# Shaping a nanobody to a papain-family peptidase domain

How can a few protein loops grip a surface that mixes oily side chains, exposed backbone and charges of both signs? Nonpolar patches call for a close fit, while polar groups need partners to replace the water they lose on binding. That is the problem posed by this site on a peptidase C1A papain C-terminal domain-containing protein from Chelicerata, where a helix lies beside several strands and their loops. The binder is a nanobody of 114 residues. All the structures and binding outcomes here come from a model, and none has been measured.

Target sequence: MWRGRVPANEDDIIQEIYANGPVQALILVKEDFFLYRSGVYKIMRISETLPSEFRRSGWHSVSILGWGVDRSQYRPIKNWLCANSWGHGWGENGYFRIVRGEDESQIESFVLAVWG

Starting nanobody: DVQLQESGGGLVQAGGSLRLSCAASGSTSKLHERGWWRQAPGKEREFVARILVVGLTDLADSVKGRFTISIDSAENTLALQMNRLKPEDTAVYYCFAESLREYWGQGTQVTVSS

Folding the sequences together gives this model.
Amino acid sequence: MWRGRVPANEDDIIQEIYANGPVQALILVKEDFFLYRSGVYKIMRISETLPSEFRRSGWHSVSILGWGVDRSQYRPIKNWLCANSWGHGWGENGYFRIVRGEDESQIESFVLAVWG
Amino acid sequence: DVQLQESGGGLVQAGGSLRLSCAASGSTSKLHERGWWRQAPGKEREFVARILVVGLTDLADSVKGRFTISIDSAENTLALQMNRLKPEDTAVYYCFAESLREYWGQGTQVTVSS
């Protein structure tokens, strides 16, 4: 059951998740996302230099479960914790993390609140 | 609010093992991250390990392969298993949790003698 669209900004999404739990987001999937295995995803700039037949993209629905900061790296990386629907063999046991605060793959642009 | 209480610190010989525990109480259902940080004398507090609400973990490069982080949700207890300890691991270890704000324990001293 959808409650409504969350405003397209980091802080409002955080507040919605904190108050009401996971939200759904539409992200624009590029081909490098299919190769994601672990860590905090950000689109590779190299994928933008490929011929158009190799730069396939499509809208895909994911759940944003939470947020955090990956401090295991030299430079801290703000991230969303997300669930995908491509099975437990993809990504981090079916989950992924993605850069937060930069509208990466438009994850912060099309967010829908869910309520039960 | 969340209250965190560490235990399990102490003195151990280099090469030895130690298990830290952090009991959490209060409003823990909204925590999306729990972890451990440490502070050696004269140094800034540094990241050690974290575990996310779905069970994914991150560890600092300096402890990978030696430390394991886990959570017992039935007991609402975060654990840090520390193996093959080195004198460089000597520090006060702080339990950490986060939702909209950060929560910190009081710290437990770990001393690794050579």

Residues are numbered sequentially along each chain, without an antibody numbering scheme. Each trial makes one swap in the template, meaning the best design so far, and is judged against it. A swap is carried forward only where the text says so.

## Trial 1: G55I

What happens when the glycine at position 55, in the nanobody's CDR2 loop, becomes isoleucine?

Result: G55I is predicted to bind much more weakly. G55 has no consistent contact with the target, and the variant cannot be placed reliably, so contacts offer no explanation. Glycine allows backbone angles that branched residues resist, and the loop may need that freedom.

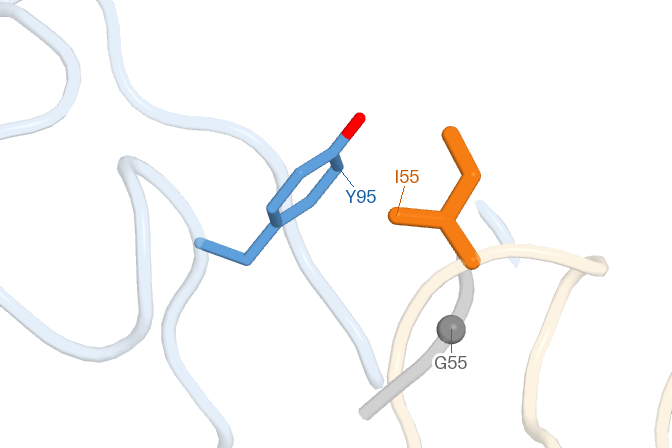
G55I near target Y95, with the old side chain gray, the new one orange and target residues blue. The close-ups each come from a single predicted structure, whose polar contacts are dashed; some don't hold up in repeat predictions, and the text doesn't count them.

## Trial 2: L56S

How does a small, polar serine fare in place of the CDR2 leucine at 56?

Result: The model predicts much weaker binding for L56S. L56 rests against E92 in a target loop, whereas the serine variant has no trustworthy bound arrangement. Serine may be too short to fill the space, though the uncertain structure cannot confirm this.

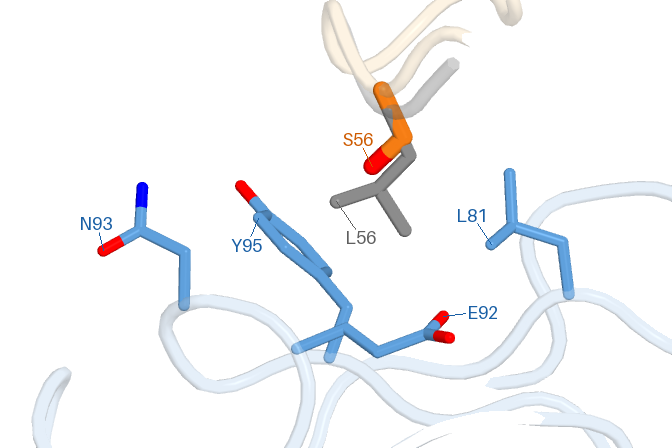
L56S with target L81, E92, N93 and Y95.

## Trial 3: H32Q

What follows from exchanging the CDR1 histidine at 32 for glutamine?

Result: H32Q is predicted to bind much more tightly and becomes the template. Both residues lie against target W67 and hydrogen-bond to its backbone. Elsewhere, nanobody L52 loses contact with target L81, and nanobody S99 with target Y18. These changes do not explain the gain. Possibly a flexible amide meets the strand's backbone at a better angle than a rigid ring does.

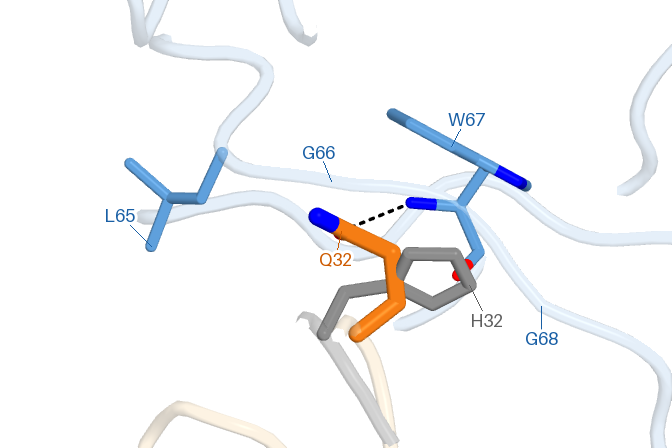
H32Q beside target L65, G66, W67 and G68.

## Trial 4: L56F

How does CDR2 position 56 respond to an aromatic phenylalanine?

Result: Predicted binding is much weaker with L56F. In the current template, L56 touches both E92 and Y95 of the target, but phenylalanine keeps only E92. Since both side chains are hydrophobic, the likely difficulty is shape: a broad, rigid ring may not settle where leucine does.

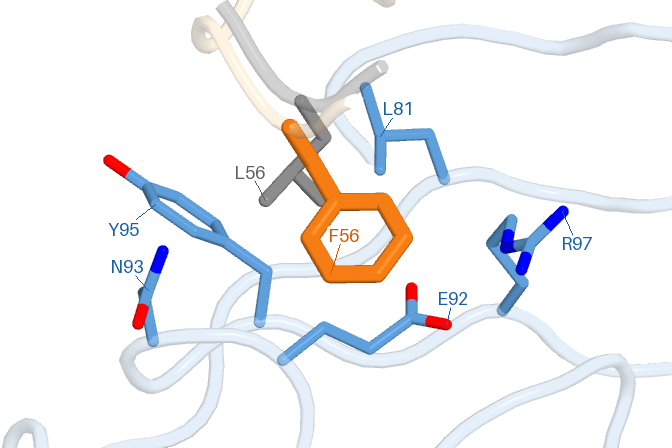
L56F among target L81, E92, N93, Y95 and R97.

## Trial 5: L100N

What does asparagine do in place of the CDR3 leucine at 100?

Result: L100N is predicted to bind more weakly. Leucine spans the target's helix residue Y18 and strand residue W67, while asparagine touches only Y18. The salt bridge from nanobody E102 to target R71 also disappears. An amide is similar to leucine in size, but probably makes a poorer cover for these aromatic surfaces.

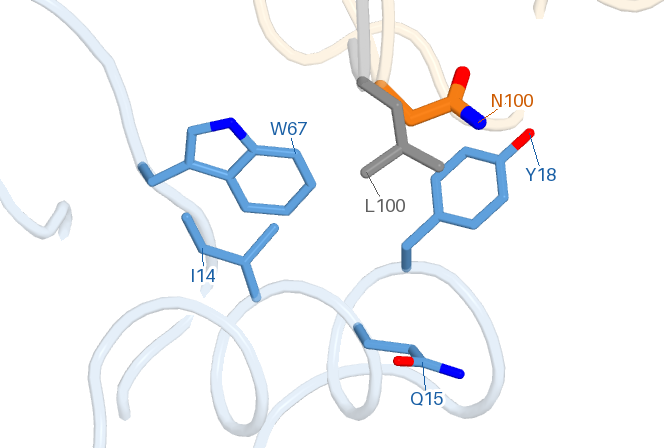
L100N with target I14, Q15, Y18 and W67.

## Trial 6: K30Y

What is the effect of trading the CDR1 lysine at 30 for tyrosine?

Result: With K30Y, the nanobody is predicted to bind much more weakly. K30 lies along target Y18 and hydrogen-bonds to the backbone of Y18 and A19. Tyrosine keeps the side-by-side contact but loses the hydrogen bonds, and a new salt bridge from nanobody R50 to target D70 does not make up the difference. Lysine's flexible, positive tip probably suits the backbone carbonyls at this end of the helix.

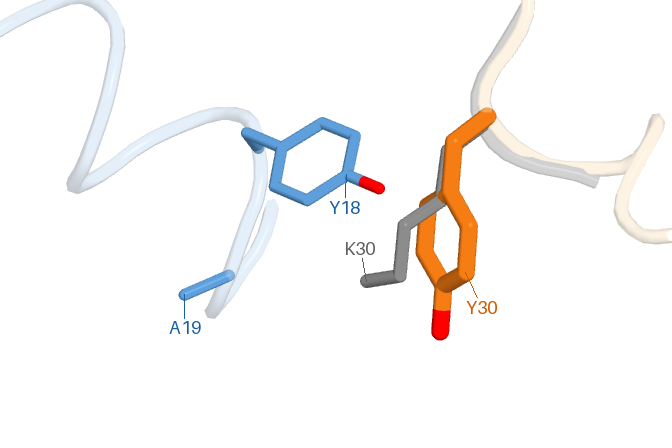
K30Y next to target Y18 and A19.

## Trial 7: V54I

How does one extra carbon, from valine to isoleucine, affect CDR2 position 54?

Result: The prediction for V54I is weaker binding. Both side chains sit against L81 and Y95 on the target's strands, so the contacts alone do not account for the loss. Valine may already fill the available room, leaving the extra carbon to crowd its neighbors.

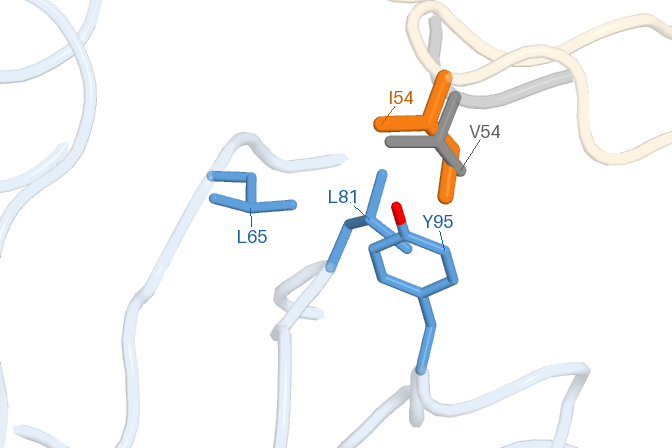
V54I with target L65, L81 and Y95.

## Trial 8: L56N

What happens when CDR2 position 56 carries asparagine instead of leucine?

Result: L56N is predicted to bind about as tightly as the template. Leucine's nonpolar contacts with target E92 and Y95 give way to hydrogen bonds with N93 and the backbone of E92. Nanobody D58 also loses its salt bridge to target R97. The gains and losses appear to balance, suggesting that this loop can accept a polar partner long enough to reach it.

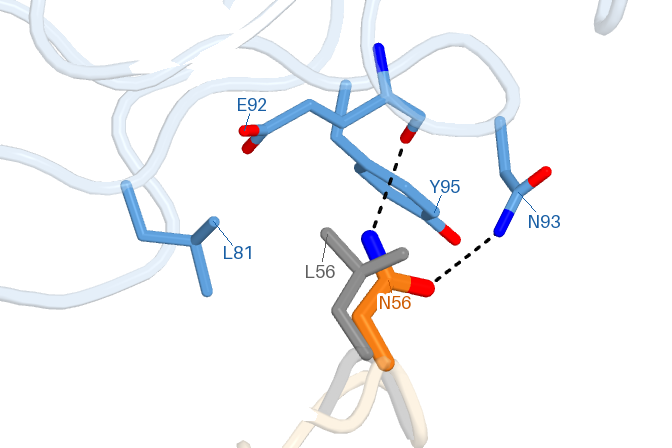
L56N with target L81, E92, N93 and Y95.

## Trial 9: L56I

What comes of replacing the same CDR2 leucine with its isomer, isoleucine?

Result: Predicted binding is essentially unchanged by L56I. Isoleucine stays against target E92 but gives up Y95. Phenylalanine loses that same contact and fares far worse, so losing Y95 cannot by itself explain the phenylalanine result. Overall bulk may matter more.

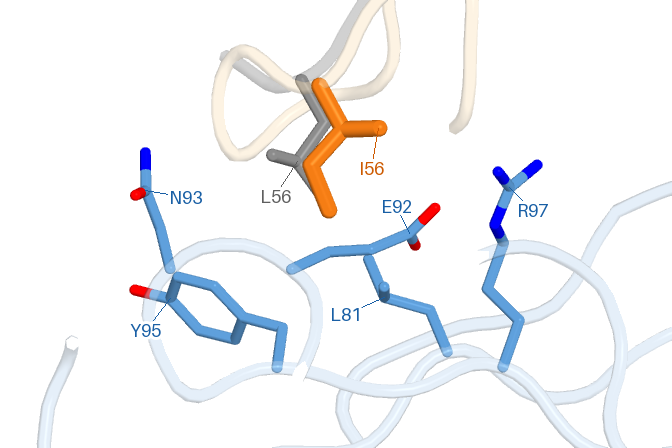
L56I among target L81, E92, N93, Y95 and R97.

## Trial 10: R50K

How does lysine compare with arginine at CDR2 position 50?

Result: The model expects R50K to bind about as tightly as the template. Lysine preserves the hydrogen bond to the backbone of target V69, although it drops arginine's contact with D70. Both residues sit near the like charge of target R97. Either long, basic side chain seems able to supply the backbone hydrogen bond.

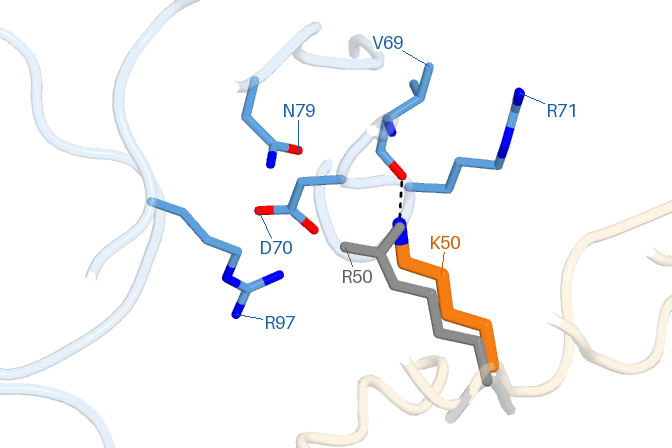
R50K with target V69, D70, R71, N79 and R97.

## Trial 11: V54G

What happens when glycine replaces valine at CDR2 position 54?

Result: V54G is predicted to bind more weakly. Valine nestles against target L81 and Y95, but glycine only grazes Y95. Removing the side chain probably leaves this hydrophobic patch uncovered and may loosen the loop. Taken with V54I, the result suggests a narrow size preference centered on valine.

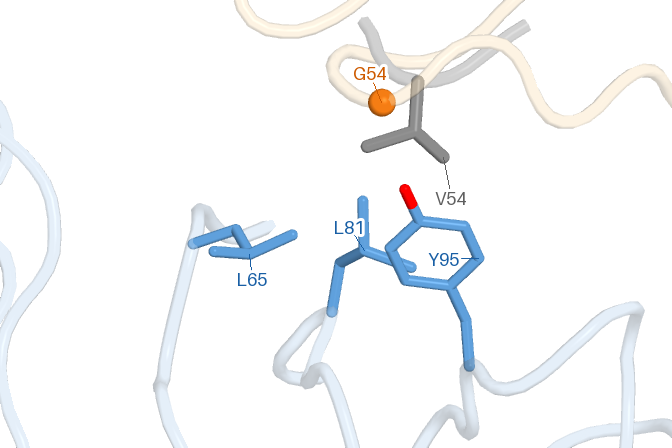
V54G with target L65, L81 and Y95.

## Trial 12: L56H

How does histidine fare at CDR2 position 56?

Result: L56H leaves predicted binding about where it was. Histidine keeps leucine's contact with target E92, loses Y95 and adds a hydrogen bond to R97. Nanobody R50 also gains a salt bridge to target D70. A ring is therefore tolerated here, perhaps because this one is smaller than phenylalanine's and can find a polar partner.

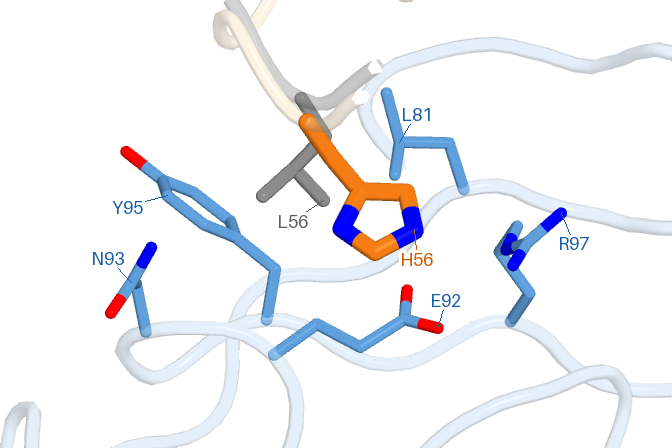
L56H among target L81, E92, N93, Y95 and R97.

## Trial 13: L100Q

What does glutamine, a longer amide than asparagine, do at CDR3 position 100?

Result: Weaker binding is predicted for L100Q. Glutamine remains against target Y18 and forms a hydrogen bond to Q15, but it loses leucine's contact with W67. The bridge between nanobody E102 and target R71 goes as well. The new hydrogen bond apparently does not repay the loss of nonpolar cover.

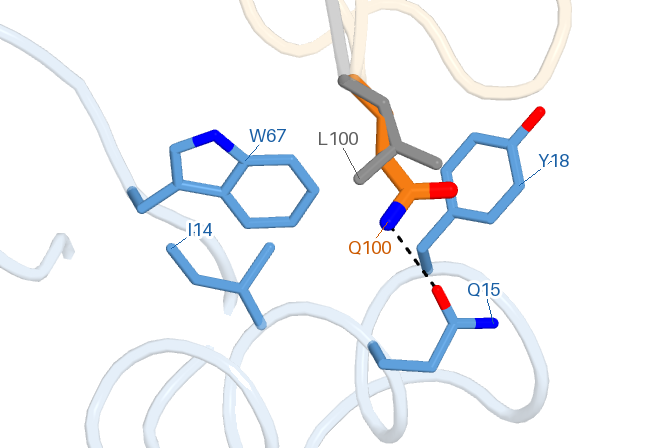
L100Q with target I14, Q15, Y18 and W67.

## Trial 14: L52R

What follows when the CDR2 leucine at 52 becomes arginine?

Result: L52R is predicted to bind much more weakly. In this template L52 leans on target R97, so the swap puts one positive charge beside another. Nanobody D58 loses its salt bridge to R97, while nanobody F47 and L56 lose contact with target S72 and E92, respectively. Repulsion and added bulk plausibly unsettle this whole side of the interface.

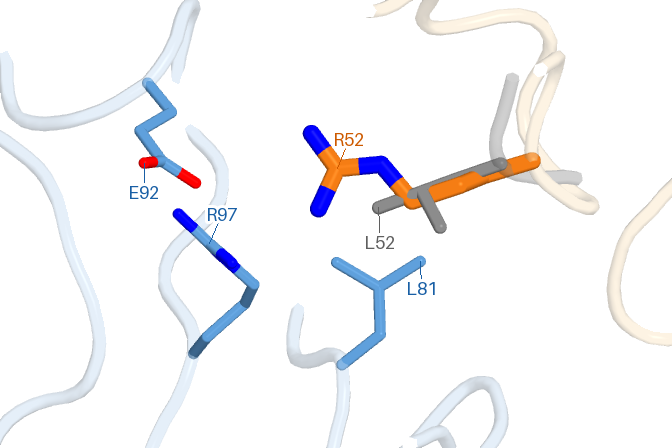
L52R near target L81, E92 and R97.

## Trial 15: L100D

How does CDR3 position 100 respond to a negatively charged aspartate?

Result: The L100D variant is predicted to bind much more weakly. Like the two amides, aspartate retains target Y18 and loses leucine's contact with W67. Its larger penalty probably reflects the cost of drawing a charged group out of water without a positive partner.

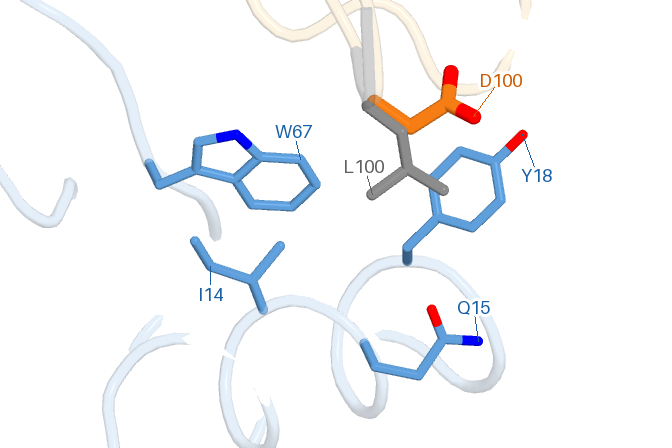
L100D with target I14, Q15, Y18 and W67.

## Trial 16: Q32Y

What is the effect of tyrosine in place of glutamine at CDR1 position 32?

Result: Q32Y brings much weaker predicted binding. Glutamine's hydrogen bond to the backbone of target W67 is replaced by one to the backbone of I17, and the ring presses against I17, G66 and W67. Nanobody S99 regains target Y18, but nanobody L100 loses W67. Although tyrosine touches more of the target, its bulk may displace better interactions.

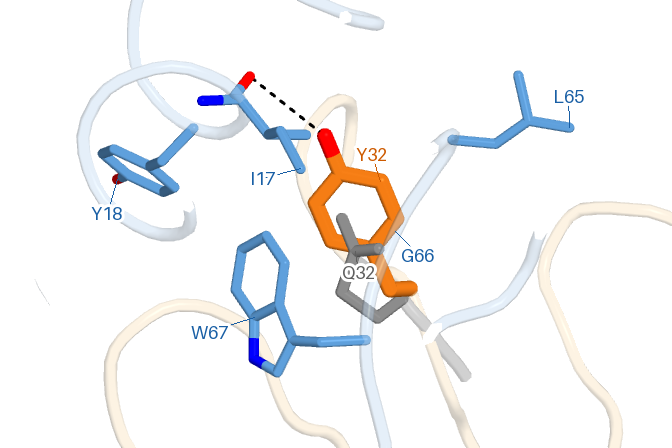
Q32Y with target I17, Y18, L65, G66 and W67.

## Trial 17: E98R

What happens when the charge at CDR3 position 98 is reversed, from glutamate to arginine?

Result: E98R is predicted to bind more tightly and becomes the template. E98 has no lasting target contact, whereas arginine hydrogen-bonds to the backbone of W67. Nanobody L56 gains target N93, and nanobody S99 gains Y18. Meanwhile, nanobody F47 leaves target S72, and the bridge from nanobody E102 to target R71 is lost. Arginine's reach and its ability to donate hydrogen bonds probably make better use of the exposed strand backbone.

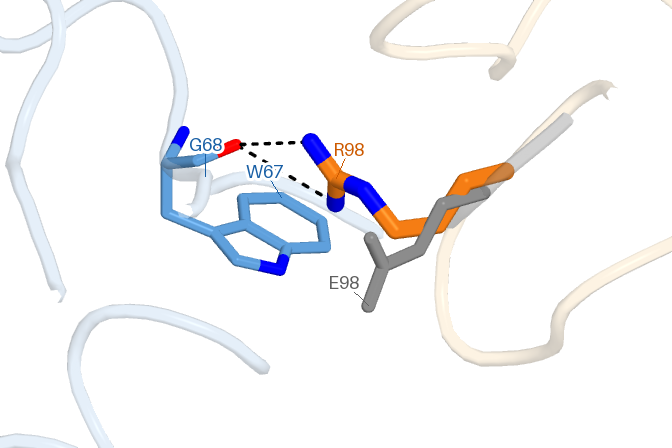
E98R beside target W67 and G68.

## Trial 18: L52G

What does glycine do in place of leucine at CDR2 position 52?

Result: The model predicts that L52G binds more weakly. In the current template L52 rests against target L81, and glycine keeps no persistent contact. Nanobody R50 also loses its hydrogen bond to the backbone of target V69. Leucine seems both to fill space and to steady its neighbors, without the charge that arginine brings.

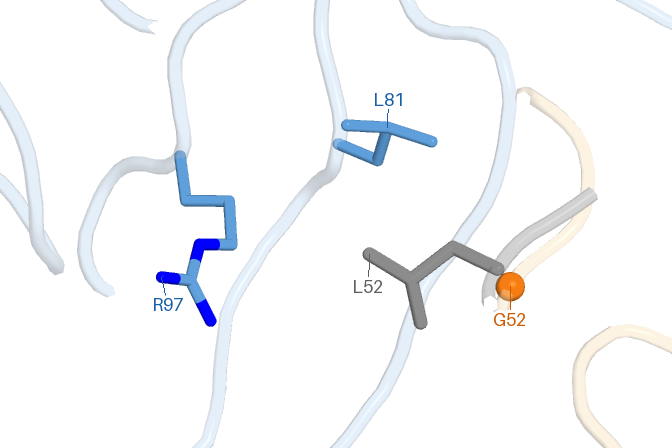
L52G with target L81 and R97.

## Trial 19: D58N

How does asparagine compare with aspartate at CDR2 position 58?

Result: D58N is predicted to bind more weakly. D58 forms a salt bridge with target R97, which asparagine only brushes. Because the two side chains are nearly the same shape, the lost negative charge is the likely cause.

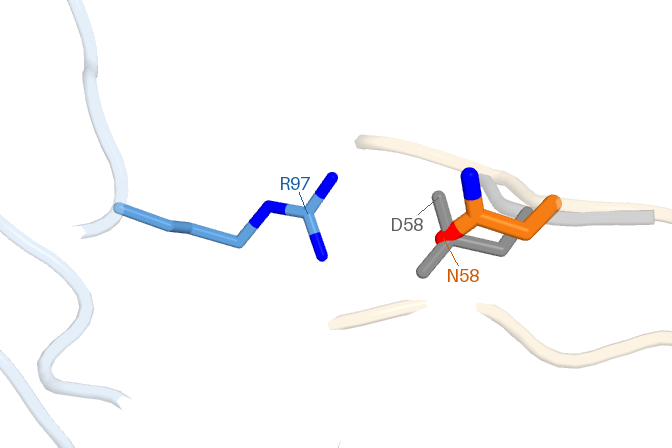
D58N next to target R97.

## The resulting design

The best design overall carries H32Q and E98R. It is predicted to bind much more tightly than the starting nanobody, and its interface is modelled with confidence.

Final sequence: DVQLQESGGGLVQAGGSLRLSCAASGSTSKLQERGWWRQAPGKEREFVARILVVGLTDLADSVKGRFTISIDSAENTLALQMNRLKPEDTAVYYCFARSLREYWGQGTQVTVSS

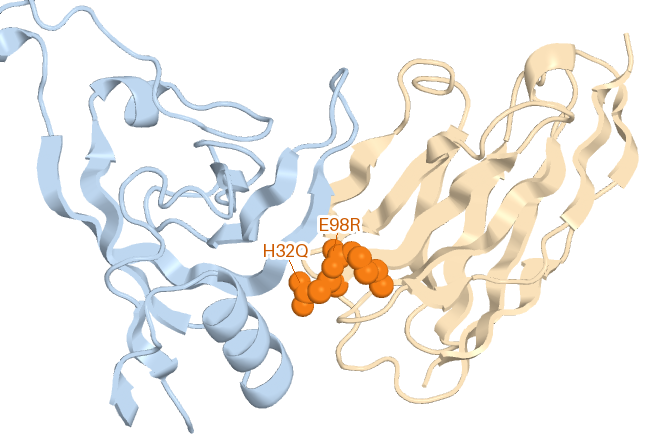
The whole final complex, with the target pale blue, the nanobody pale orange and the side chains that differ from the start shown as orange spheres.

## What this target wants from a binder

The predictions favor side chains that hydrogen-bond to the target's exposed backbone. Nanobody Q32 and R98 both engage W67, K30 reaches Y18 and A19, and either arginine or lysine at 50 meets V69. Tyrosine is disfavored at both 30 and 32.

They also favor closely fitted nonpolar residues. Leucine at 100 covers target Y18 and W67, where amides are predicted to weaken binding and aspartate more so. Valine at 54 suits target L81 and Y95 better than either isoleucine or glycine, and leucine at 52 is preferred to glycine. Position 56, facing the target's E92 loop, is more forgiving: leucine, isoleucine, asparagine and histidine perform similarly, but serine and phenylalanine are best avoided. Glycine is worth keeping at 55, although only isoleucine is tested against it.

Around target R97, the predictions favor a negative partner at nanobody position 58 and argue against adding a positive charge at 52. Extra contacts alone are a poor guide, since several swaps add a hydrogen bond or salt bridge with no predicted gain. The favored design pairs polar groups with the target's backbone while keeping its hydrophobic patches snugly covered.